# Design review: a three-helix minibinder on an OmpH family protein

## The starting design and how it sits

The target was an OmpH family outer membrane protein from Pseudomonadota, possibly one domain of it. The best-known members of this family are periplasmic chaperones that escort outer membrane proteins.

Target sequence: MVSVNIKNILITTTLVLSCLSASAAAKASVAYVDMRTVIEGSKHFAQMQQDMQKTLGPKHQELLAAQKEMESEQETLTKQKAVMASATFKKKQDALSAKQTKLAERERAFQDEVMKMQDASMKKLYSAVKDAAKEIATQKGFDVVLQGEPLYIANNGDITSQVKSLVEKKKI

Starting binder, 64 residues: MSSSESSRREYERFAREAQRLLLDKSASEEDLERVIEEAKRKGGDSFAAFFAVISVLFLKALLS

Predicted structure:
């Protein structure tokens, strides 16, 4: 009988102390991450840039070369206009204009490929940083993590280096 | 259209501008840096400005 009463007293005391601790912890703790420093300095970002260069670099150079060819063809045709029959000039200009239209379509397709790779890469990186920031904030008891540079943050509130280190360890 | 969807369209505009610079034979890394600075100026600390800046930095690999 006495031991049961002692257990009830201990349970009640623990609950009261827990409630008081919860009241004292009503303040929100805020952390900051410099997202650019984490992403720009990451090996994952560098690898994704290398993958883009490998995948799209040859197409990029091909399009730049095609642009130079079209400019050269237009310049030559323009210089030859004065010694060319009107009908012949028009036929050559129409053919060159058709080539220019086709090149523009290839350029748009390239831009769309680049956009897709950027979006896919940025989604992966952002998710990794967000997960790392959540892990560090949970371990250190922060309620909010901000990406915008504050006017002031205490040193223990800037978790940029810890998030960066954790992001490097993740498989993306 | 929500404000987050409008911000996403601003990000796409800066990314498209940088992609056009890739196809401009006279463009340089300095031109991409100007796009970055414009994105920062217009968007400040917004999420859209952050994505625009990082997306343009991502494209620098094709100019180097």
């Amino acid at each position: 009988m006495v031991s049961v009463n002692i257990k009830n007293i201990l349970i009640t005391t623990t609950l009261v102390l827990s409630c008081l601790s919860a009241s004292a912890a009503a303040k929100a703790s805020v952390a900051y991450v410099d997202m650019r420093t984490v992403i720009e300095g990451s090996k994952h970002f560098a690898q994704m840039q290398q993958d883009m260069q490998k995948t799209l670099g040859p197409k990029h150079q091909e399009l730049l070369a095609a642009q130079k060819e079209m400019e050269s063809e237009q310049e030559t045709l323009t210089k030859q206009k004065a010694v060319m029959a009107s009908a012949t000039f028009k036929k050559k200009q129409d053919a060159l204009s058709a080539k220019q239209t086709k090149l523009a379509e290839r350029e748009r397709a390239f831009q769309d490929e680049v956009m897709k790779m950027q979006d896919a890469s940025m989604k992966k990186l952002y998710s990794a940083v967000k997960d790392a920031a959540k892990e560090i904030a949970t371990q250190k008891g922060f309620d909010v993590v901000l990406q915008g540079e504050p006017l002031y943050i205490a040193n223990n509130g800037d978790i940029t280096s810890q998030v960066k280190s954790l992001v490097e360890k993740k498989k993306i | 259209m929500s404000s987050s969807e409008s911000s996403r369209r601003e990000y796409e505009r800066f990314a498209r501008e940088a992609q056009r610079l890739l196809l401009d034979k006279s463009a340089s890394e300095e031109d991409l840096e100007r796009v970055i600075e414009e994105a920062k100026r217009k968007g400040g600390d917004s999420f859209a400005a952050f994505f625009a800046v990082i997306s343009v930095l991502f494209l620098k690999a094709l100019l180097s």

The binder was a bundle of three short helices, and it met the target mainly through helices 1 and 3. Helix 1 ran along target residues 107 to 119, with Y11 hydrogen bonded to D119, R16 in a salt bridge with D112, and L23 set among L63, E107, F110 and Q111. Helix 3 laid a greasy face, including F50, I54, F58 and L59, over target helix residues such as I39, F45, M48, M52 and M122. Helix 2 mostly stayed back, though its K40 sat near the target's R36, a like charge. The loop before helix 3 reached target residues 147 and 148 through D45.

Structures and outcomes here are all computed, not measured: each change in binding reflects how a structure prediction model rated that variant's interface. Whether any of these designs binds in reality is unknown. Each step below was compared with the current lead, which at first was the starting design.

## Helices 1 and 3 across the target's methionines

The first step paired Q19K, midway along helix 1, with A61E, near the end of helix 3. The predicted effect of Q19K and A61E on binding was strongly detrimental, and the current lead stayed. Q19 had lain against the target's Q111, V114 and M115 and hydrogen bonded to Q118, while A61 had rested on Q49. The model found no dependable placement for the variant, so its new contacts can't be read. A likely reason is that both swaps put a charge beside uncharged target residues.

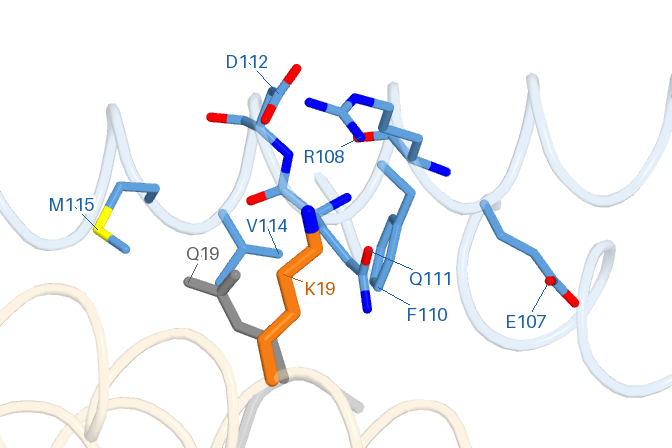
Q19K laid onto the earlier design's pose, near target residues Q111, V114 and M115, with the old side chain gray, the new one orange and the target blue. Dashes in these pictures mark polar contacts in a single prediction; only those that persist from model to model count as bonds in the text.

The next step joined L59D to A61E, both on helix 3. In this variant, predicted recognition of the target was far poorer than in the current lead, which was kept. L59 had sat against the target's M52 and Q118, with A61 on Q49. Again no reliable pose emerged. Aspartate's charge probably suited the space beside M52 badly, but the pairing leaves each swap's share open.

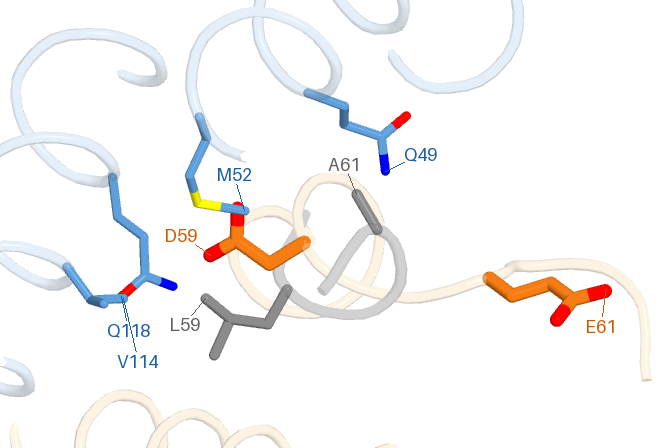
L59D and A61E laid onto the earlier design's pose, near target residues Q49, M52, V114 and Q118.

E12M, on helix 1, was tried alone. Predicted affinity flag for E12M: down, by a plain margin, so the current lead stayed. E12 had only grazed the target's M115, whereas M12 settled firmly against it. Elsewhere, I54 exchanged R36 for E40, and L62 gained L56. The contacts don't explain the drop: this variant touched more at position 12 and still rated lower.

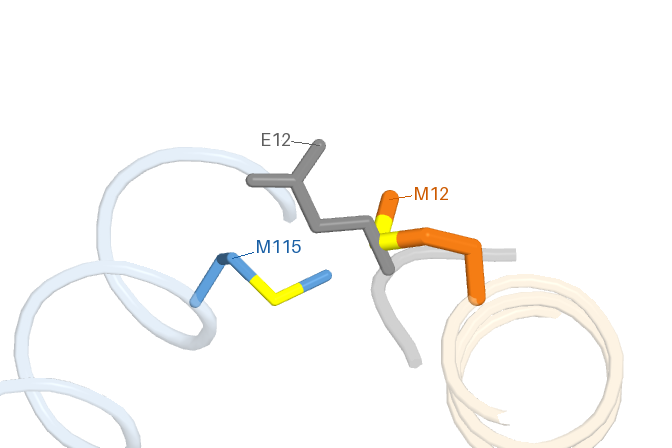
E12M beside target residue M115.

## The leucine and phenylalanine core

L22R, late in helix 1, was combined with L57P in the middle of helix 3. With L22R and L57P taken forward, the current lead was expected to remain much the better binder, and it was retained. The backbone of L22 had hydrogen bonded to the target's H60, and that of L57 to Q49. Neither contact could be traced in the variant, which had no trustworthy pose. Proline commonly disrupts a helix when placed mid-run, which may have contributed.

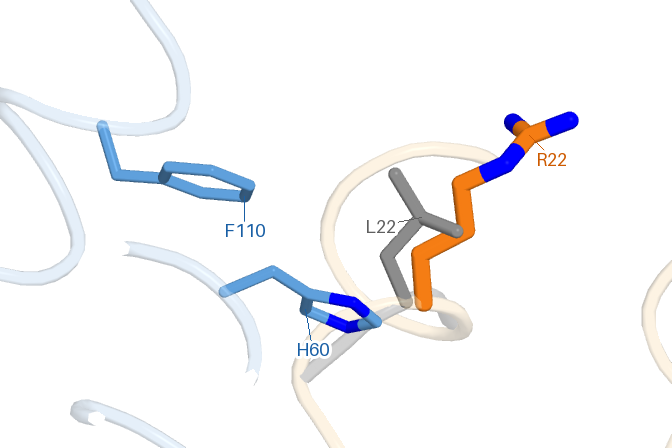
L22R laid onto the earlier design's pose, near target residues H60 and F110.

L23A, at the end of helix 1, came with F58I on helix 3. In this variant the predicted interaction with the target was greatly weakened, and the current lead stayed. L23 had filled a spot among the target's L63, E107, F110 and Q111, and its backbone had hydrogen bonded to Q67. F58 had spread over F45, M48, Q49, M52, Q118 and S121, with a backbone hydrogen bond to Q49. The new pose was too uncertain to interpret. Alanine was probably too small to fill the space left by L23; what F58I did can't be separated.

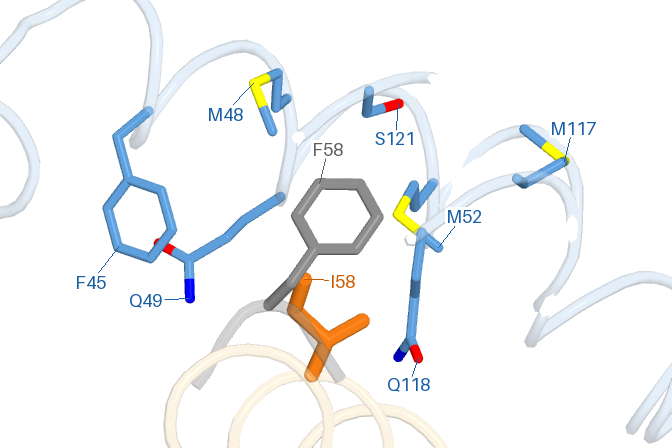
F58I near target residues F45, M48, Q49, M52, Q118 and S121.

F58L changed that helix 3 position alone. The read on F58L: probably a gain in affinity, and a large one, so this variant became the current lead. L58 kept the target's F45, M48 and M52 but gave up Q49, Q118 and S121, along with the backbone hydrogen bond to Q49. In other places, E12 came to rest on M115, the R16 side chain hydrogen bonded to the backbone of Q111, and F47 reached Q147. Leucine may simply have been a better size for this greasy spot than the bulkier phenylalanine.

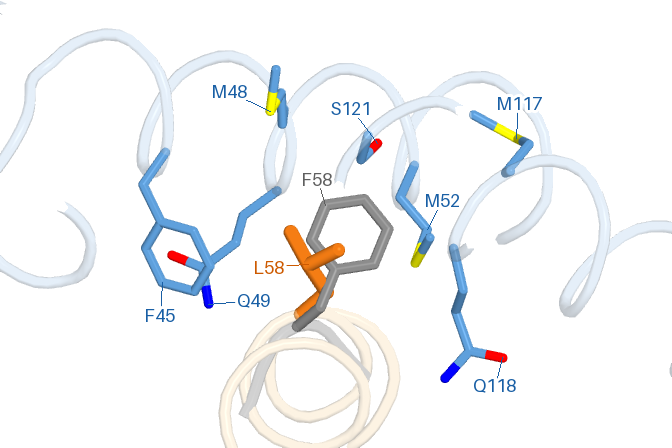
F58L near target residues F45, M48, Q49, M52, Q118 and S121.

L57V and A61D followed, both on helix 3. Their predicted effect on binding was strongly detrimental, and the F58L design remained the current lead. In that design L57 lay against the target's E40 and F45, with its backbone hydrogen bonded to Q49, and A61 touched Q49. The variant gave no pose firm enough to show what replaced these contacts. Valine is shorter than leucine and may have filled the site less well, though A61D could equally have mattered.

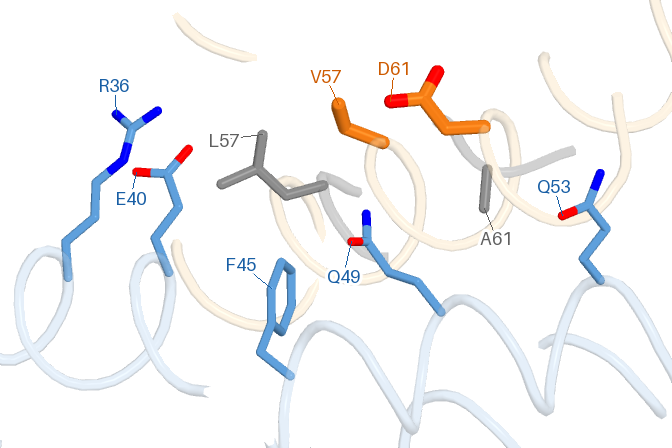
L57V and A61D laid onto the earlier design's pose, near target residues E40, F45 and Q49.

L59I was a single swap on helix 3. In the L59I variant, predicted recognition of the target was far poorer than in the current lead, which was kept. L59 had touched the target's M52, V114 and Q118; I59 held the last two and lost M52. R16 lost both its salt bridge with D112 and its hydrogen bond to the backbone of Q111, and E12 left M115. L58 gained Q49, but D45 now sat near E149, a like charge. The two side chains are equally greasy, so shape is the likelier cause.

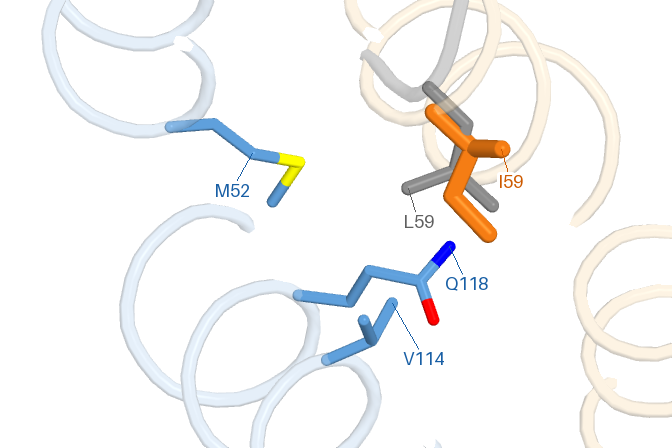
L59I near target residues M52, V114 and Q118.

## The loop after helix 1 and the neighboring helices

S26G fell in the loop between helices 1 and 2. Predicted affinity flag for S26G: sharply down, leaving the current lead in place. S26 had no steady contact with the target, and the variant had no dependable pose, so contacts offer no explanation. Glycine makes a backbone more flexible, and a looser loop may have disturbed the fold.

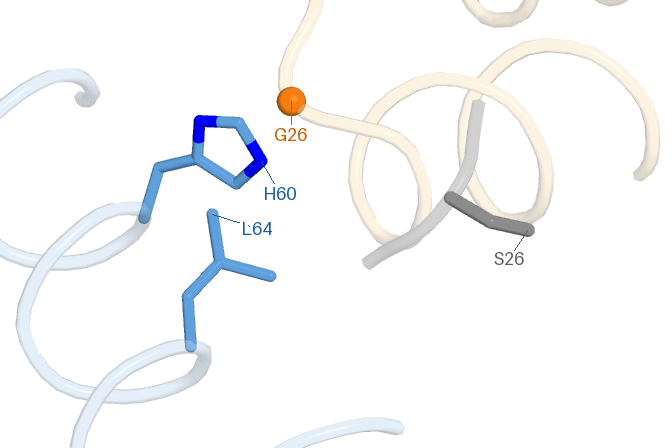
S26G laid onto the earlier design's pose, near target residues H60 and L64.

Q19L, on helix 1, was paired with A61N, near the end of helix 3. If both went ahead, the current lead was expected to be much the better binder, so it stayed. Q19 had touched the target's Q111, V114 and M115 and hydrogen bonded to Q118; A61 had rested on Q49. No clear pose replaced these. Leucine's side chain can't hydrogen bond, so the link to Q118 was probably missed, but the part played by A61N is unknown.

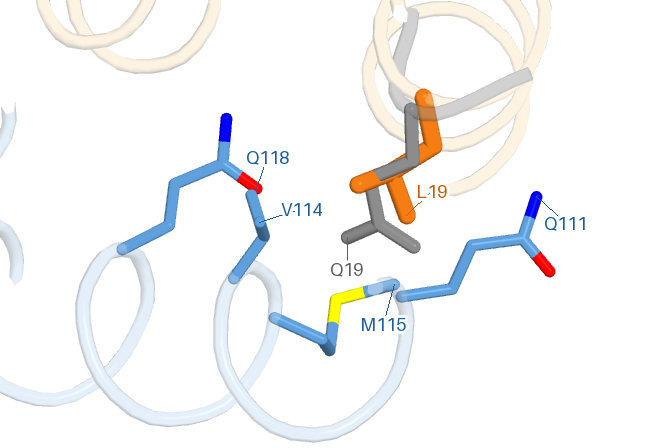
Q19L near target residues Q111, V114, M115 and Q118.

I54L was made alone in the middle of helix 3. In the I54L variant the predicted interaction with the target was greatly weakened, and the current lead was retained. I54 had bridged the target's R36, I39, F45 and M122, while L54 kept only I39 and M122. V53 also lost R36, and R16 lost its hydrogen bond to the backbone of Q111. L58 gained Q49, and D45 again came near E149. With size and greasiness unchanged, the side chain's shape probably mattered here.

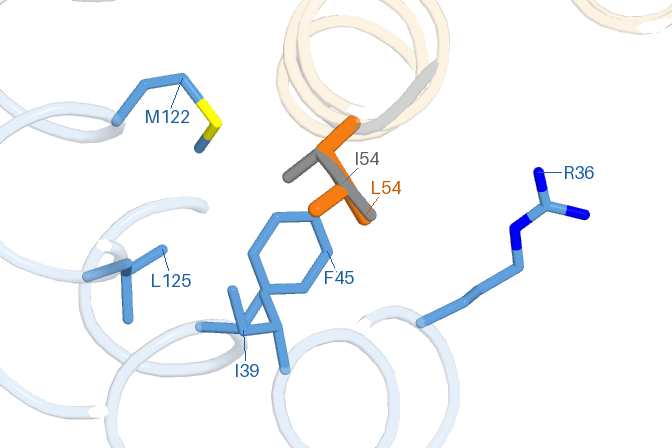
I54L near target residues R36, I39, F45 and M122.

## The D45 loop and the face of helix 3

D45H, in the loop before helix 3, was joined by L63H near the binder's end. The read on D45H with L63H: probably a large loss in affinity, so the current lead stayed. D45 had rested on the target's G148 and hydrogen bonded to the backbone of E149; H45 only lay against E149. Position 63 grazed H60 both before and after. E12 and A15 both left M115, and R16 lost its hydrogen bond to the backbone of Q111, while F50, I54 and L58 gained R36, E40 and Q49 respectively. Losing the D45 hydrogen bond may have hurt, but L63H can't be ruled out.

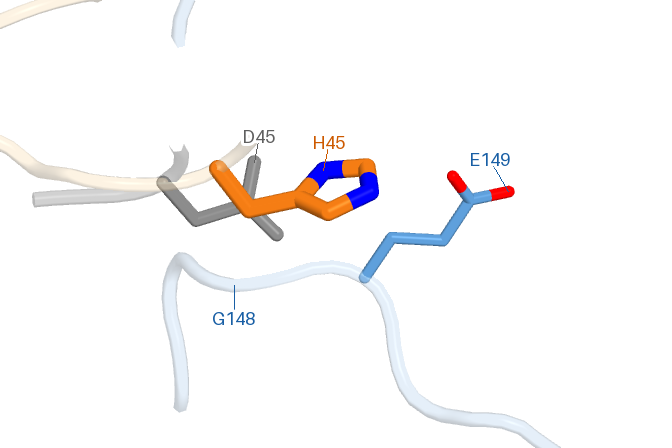
D45H near target residues G148 and E149.

L59N returned to helix 3 as a single swap. The predicted effect of L59N on binding was strongly detrimental, and the current lead was kept. Where L59 had touched the target's M52, V114 and Q118, N59 made only a hydrogen bond to Q118. Q19 and the backbone of S55 both lost their hydrogen bonds to that same Q118, and I54 left R36, while L58 gained Q118. A polar side chain was probably a poor substitute for greasy contact with M52 and V114.

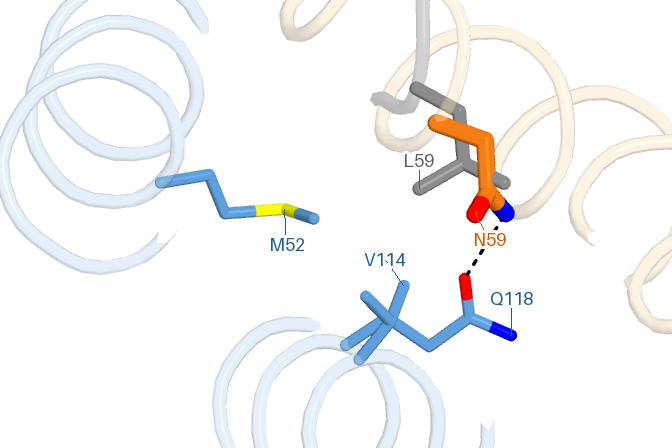
L59N near target residues M52, V114 and Q118.

F50E and S55K were made together on helix 3. In this variant, predicted recognition of the target was plainly poorer than in the current lead, which stayed. F50 had covered the target's M35, I39 and M122; E50 formed a salt bridge with R36 instead. K55 kept the backbone hydrogen bond to Q118, touched M122 and added a salt bridge with D119. However, Y11 lost its hydrogen bond to D119, and E12 and A15 left M115. The new charge pairs probably didn't repay the lost greasy contact.

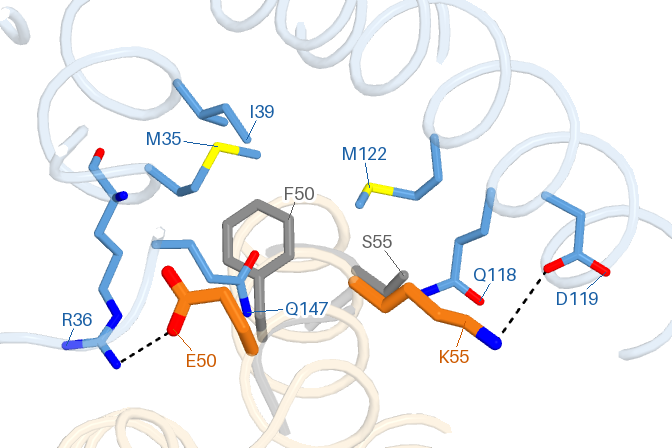
F50E and S55K near target residues M35, R36, I39, Q118, D119 and M122.

F50R and L57E, also on helix 3, were the next pair. Predicted affinity flag for F50R with L57E: flat, and the current lead was retained. R50 gave up the target's M35, I39 and M122 and hydrogen bonded to both the side chain and backbone of Q147. E57 kept its backbone hydrogen bond to Q49 but lost F45 and sat close to E40, a like charge. E12 and A15 left M115, and R16 lost the backbone of Q111; L58 gained Q49 and Q118. The new polar contacts may have offset the losses.

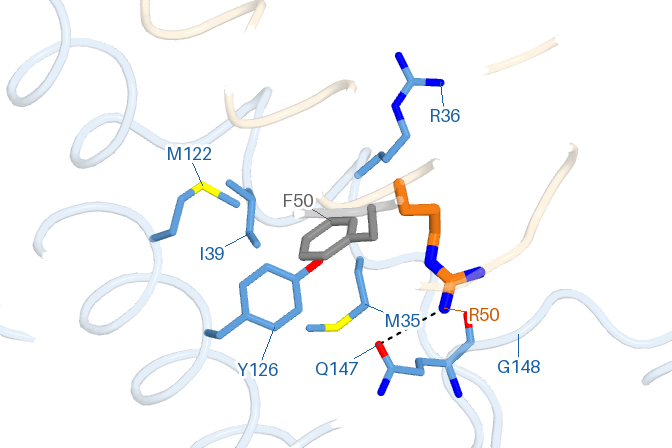
F50R near target residues M35, I39, M122 and Q147.

S55A was tried alone on helix 3. If S55A went ahead, the current lead was expected to be outperformed by a plain margin, so this variant took its place. A55 kept both the backbone hydrogen bond to the target's Q118 and the contact with that residue. Elsewhere, F50 lost M122, and L62 lost M52 and a backbone hydrogen bond to H60. The contact list therefore doesn't account for the gain, though it does suggest the serine hydroxyl wasn't needed.

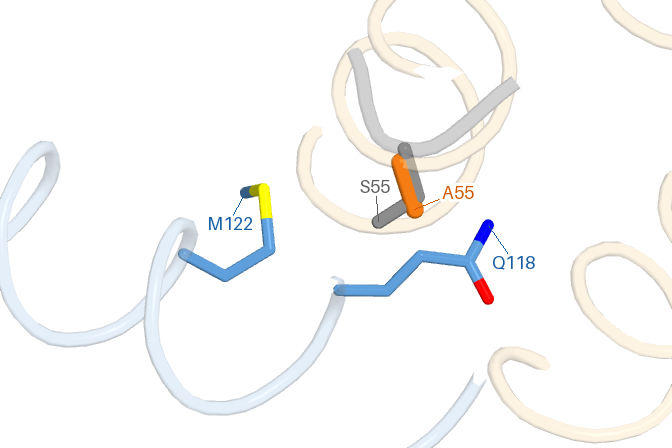
S55A near target residues Q118 and M122.

## From the end of helix 1 to the tail of helix 3

L23M was a single swap at the end of helix 1. In the L23M variant the predicted interaction with the target was greatly weakened, and the S55A design remained the current lead. M23 kept its backbone hydrogen bond to Q67 and its contacts with E107 and F110, but lost L63 and Q111. R8 lost a salt bridge with D119, E12 left M115, and R16 lost the backbone of Q111. L58 gained Q118, and L62 regained M52 and H60. Methionine's longer, more flexible chain probably filled the pocket less well.

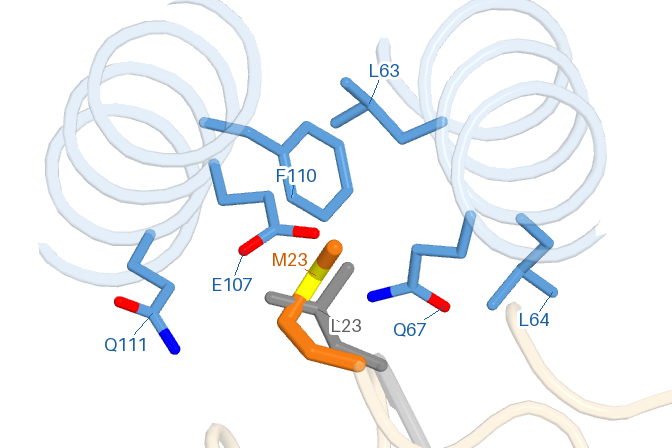
L23M near target residues L63, Q67, E107, F110 and Q111.

D24V, in the loop after helix 1, was paired with A61P near the end of helix 3. The read on D24V with A61P: probably a plain gain in affinity, and the pair was carried forward. Position 24 had no steady target contact before or after, and P61 rested on Q49 just as A61 had. The contacts don't explain the gain or divide it between the swaps. So close to the chain's end, proline probably had little helix left to disturb.

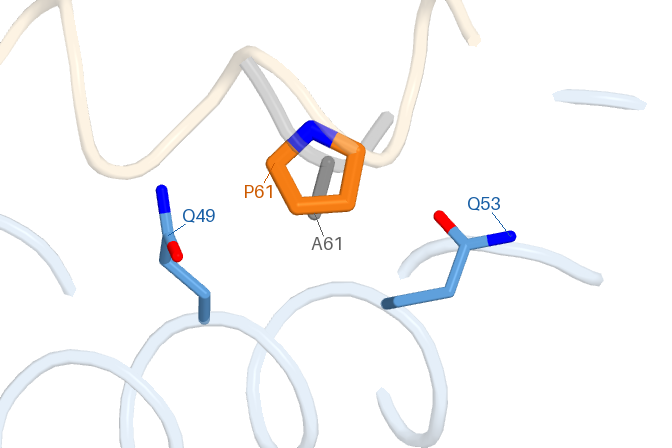
A61P near target residues Q49 and Q53.

## The final complex

The overall best was this last variant, which carried F58L, S55A, D24V and A61P. It was predicted to bind far better than the starting design, with a confidently modelled interface.

Final binder: MSSSESSRREYERFAREAQRLLLVKSASEEDLERVIEEAKRKGGDSFAAFFAVIAVLLLKPLLS

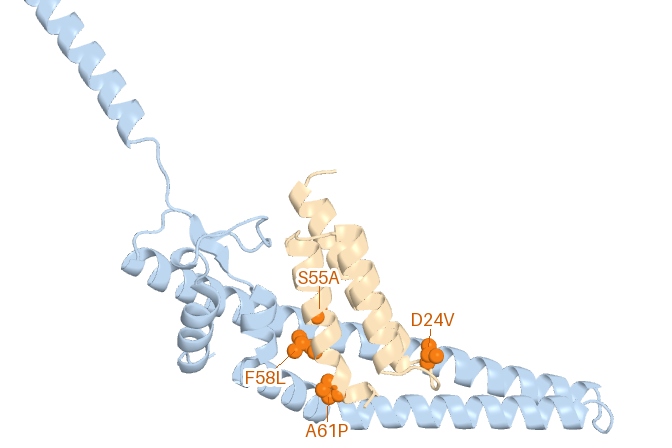
The whole final complex, with the target pale blue, the binder pale orange, and the side chains that differ from the start shown as orange spheres.

## What this target wants from a binder

The predictions favor a greasy helix 3 with closely matched shapes. Leucine at 58 suited the target's F45, M48 and M52 better than phenylalanine. Leucine at 59, against M52, V114 and Q118, lost heavily when changed alone to isoleucine or asparagine. Isoleucine at 54 and leucine at 23 were similarly exacting, since even leucine and methionine, respectively, were poor replacements. Similar greasiness isn't enough at these sites.

Position 55 favors small, uncharged alanine, with its backbone still bonded to Q118. Positions 50 and 57 are less settled: arginine and glutamate together held level, while other swaps there lost only in pairs. On helix 1, glutamine at 19 looks worth keeping for Q118, though both replacements were tested alongside changes at 61. Glutamate at 12 was preferred to methionine.

Keep serine at 26 despite its lack of steady contact, and treat D45 with care, since it was tested only alongside L63H. Proline at 61 was accepted with D24V, whereas glutamate, aspartate and asparagine there appeared only in losing pairs. Above all, the predictions advise against putting polar or charged groups at 59, and against judging a swap by its number of contacts alone.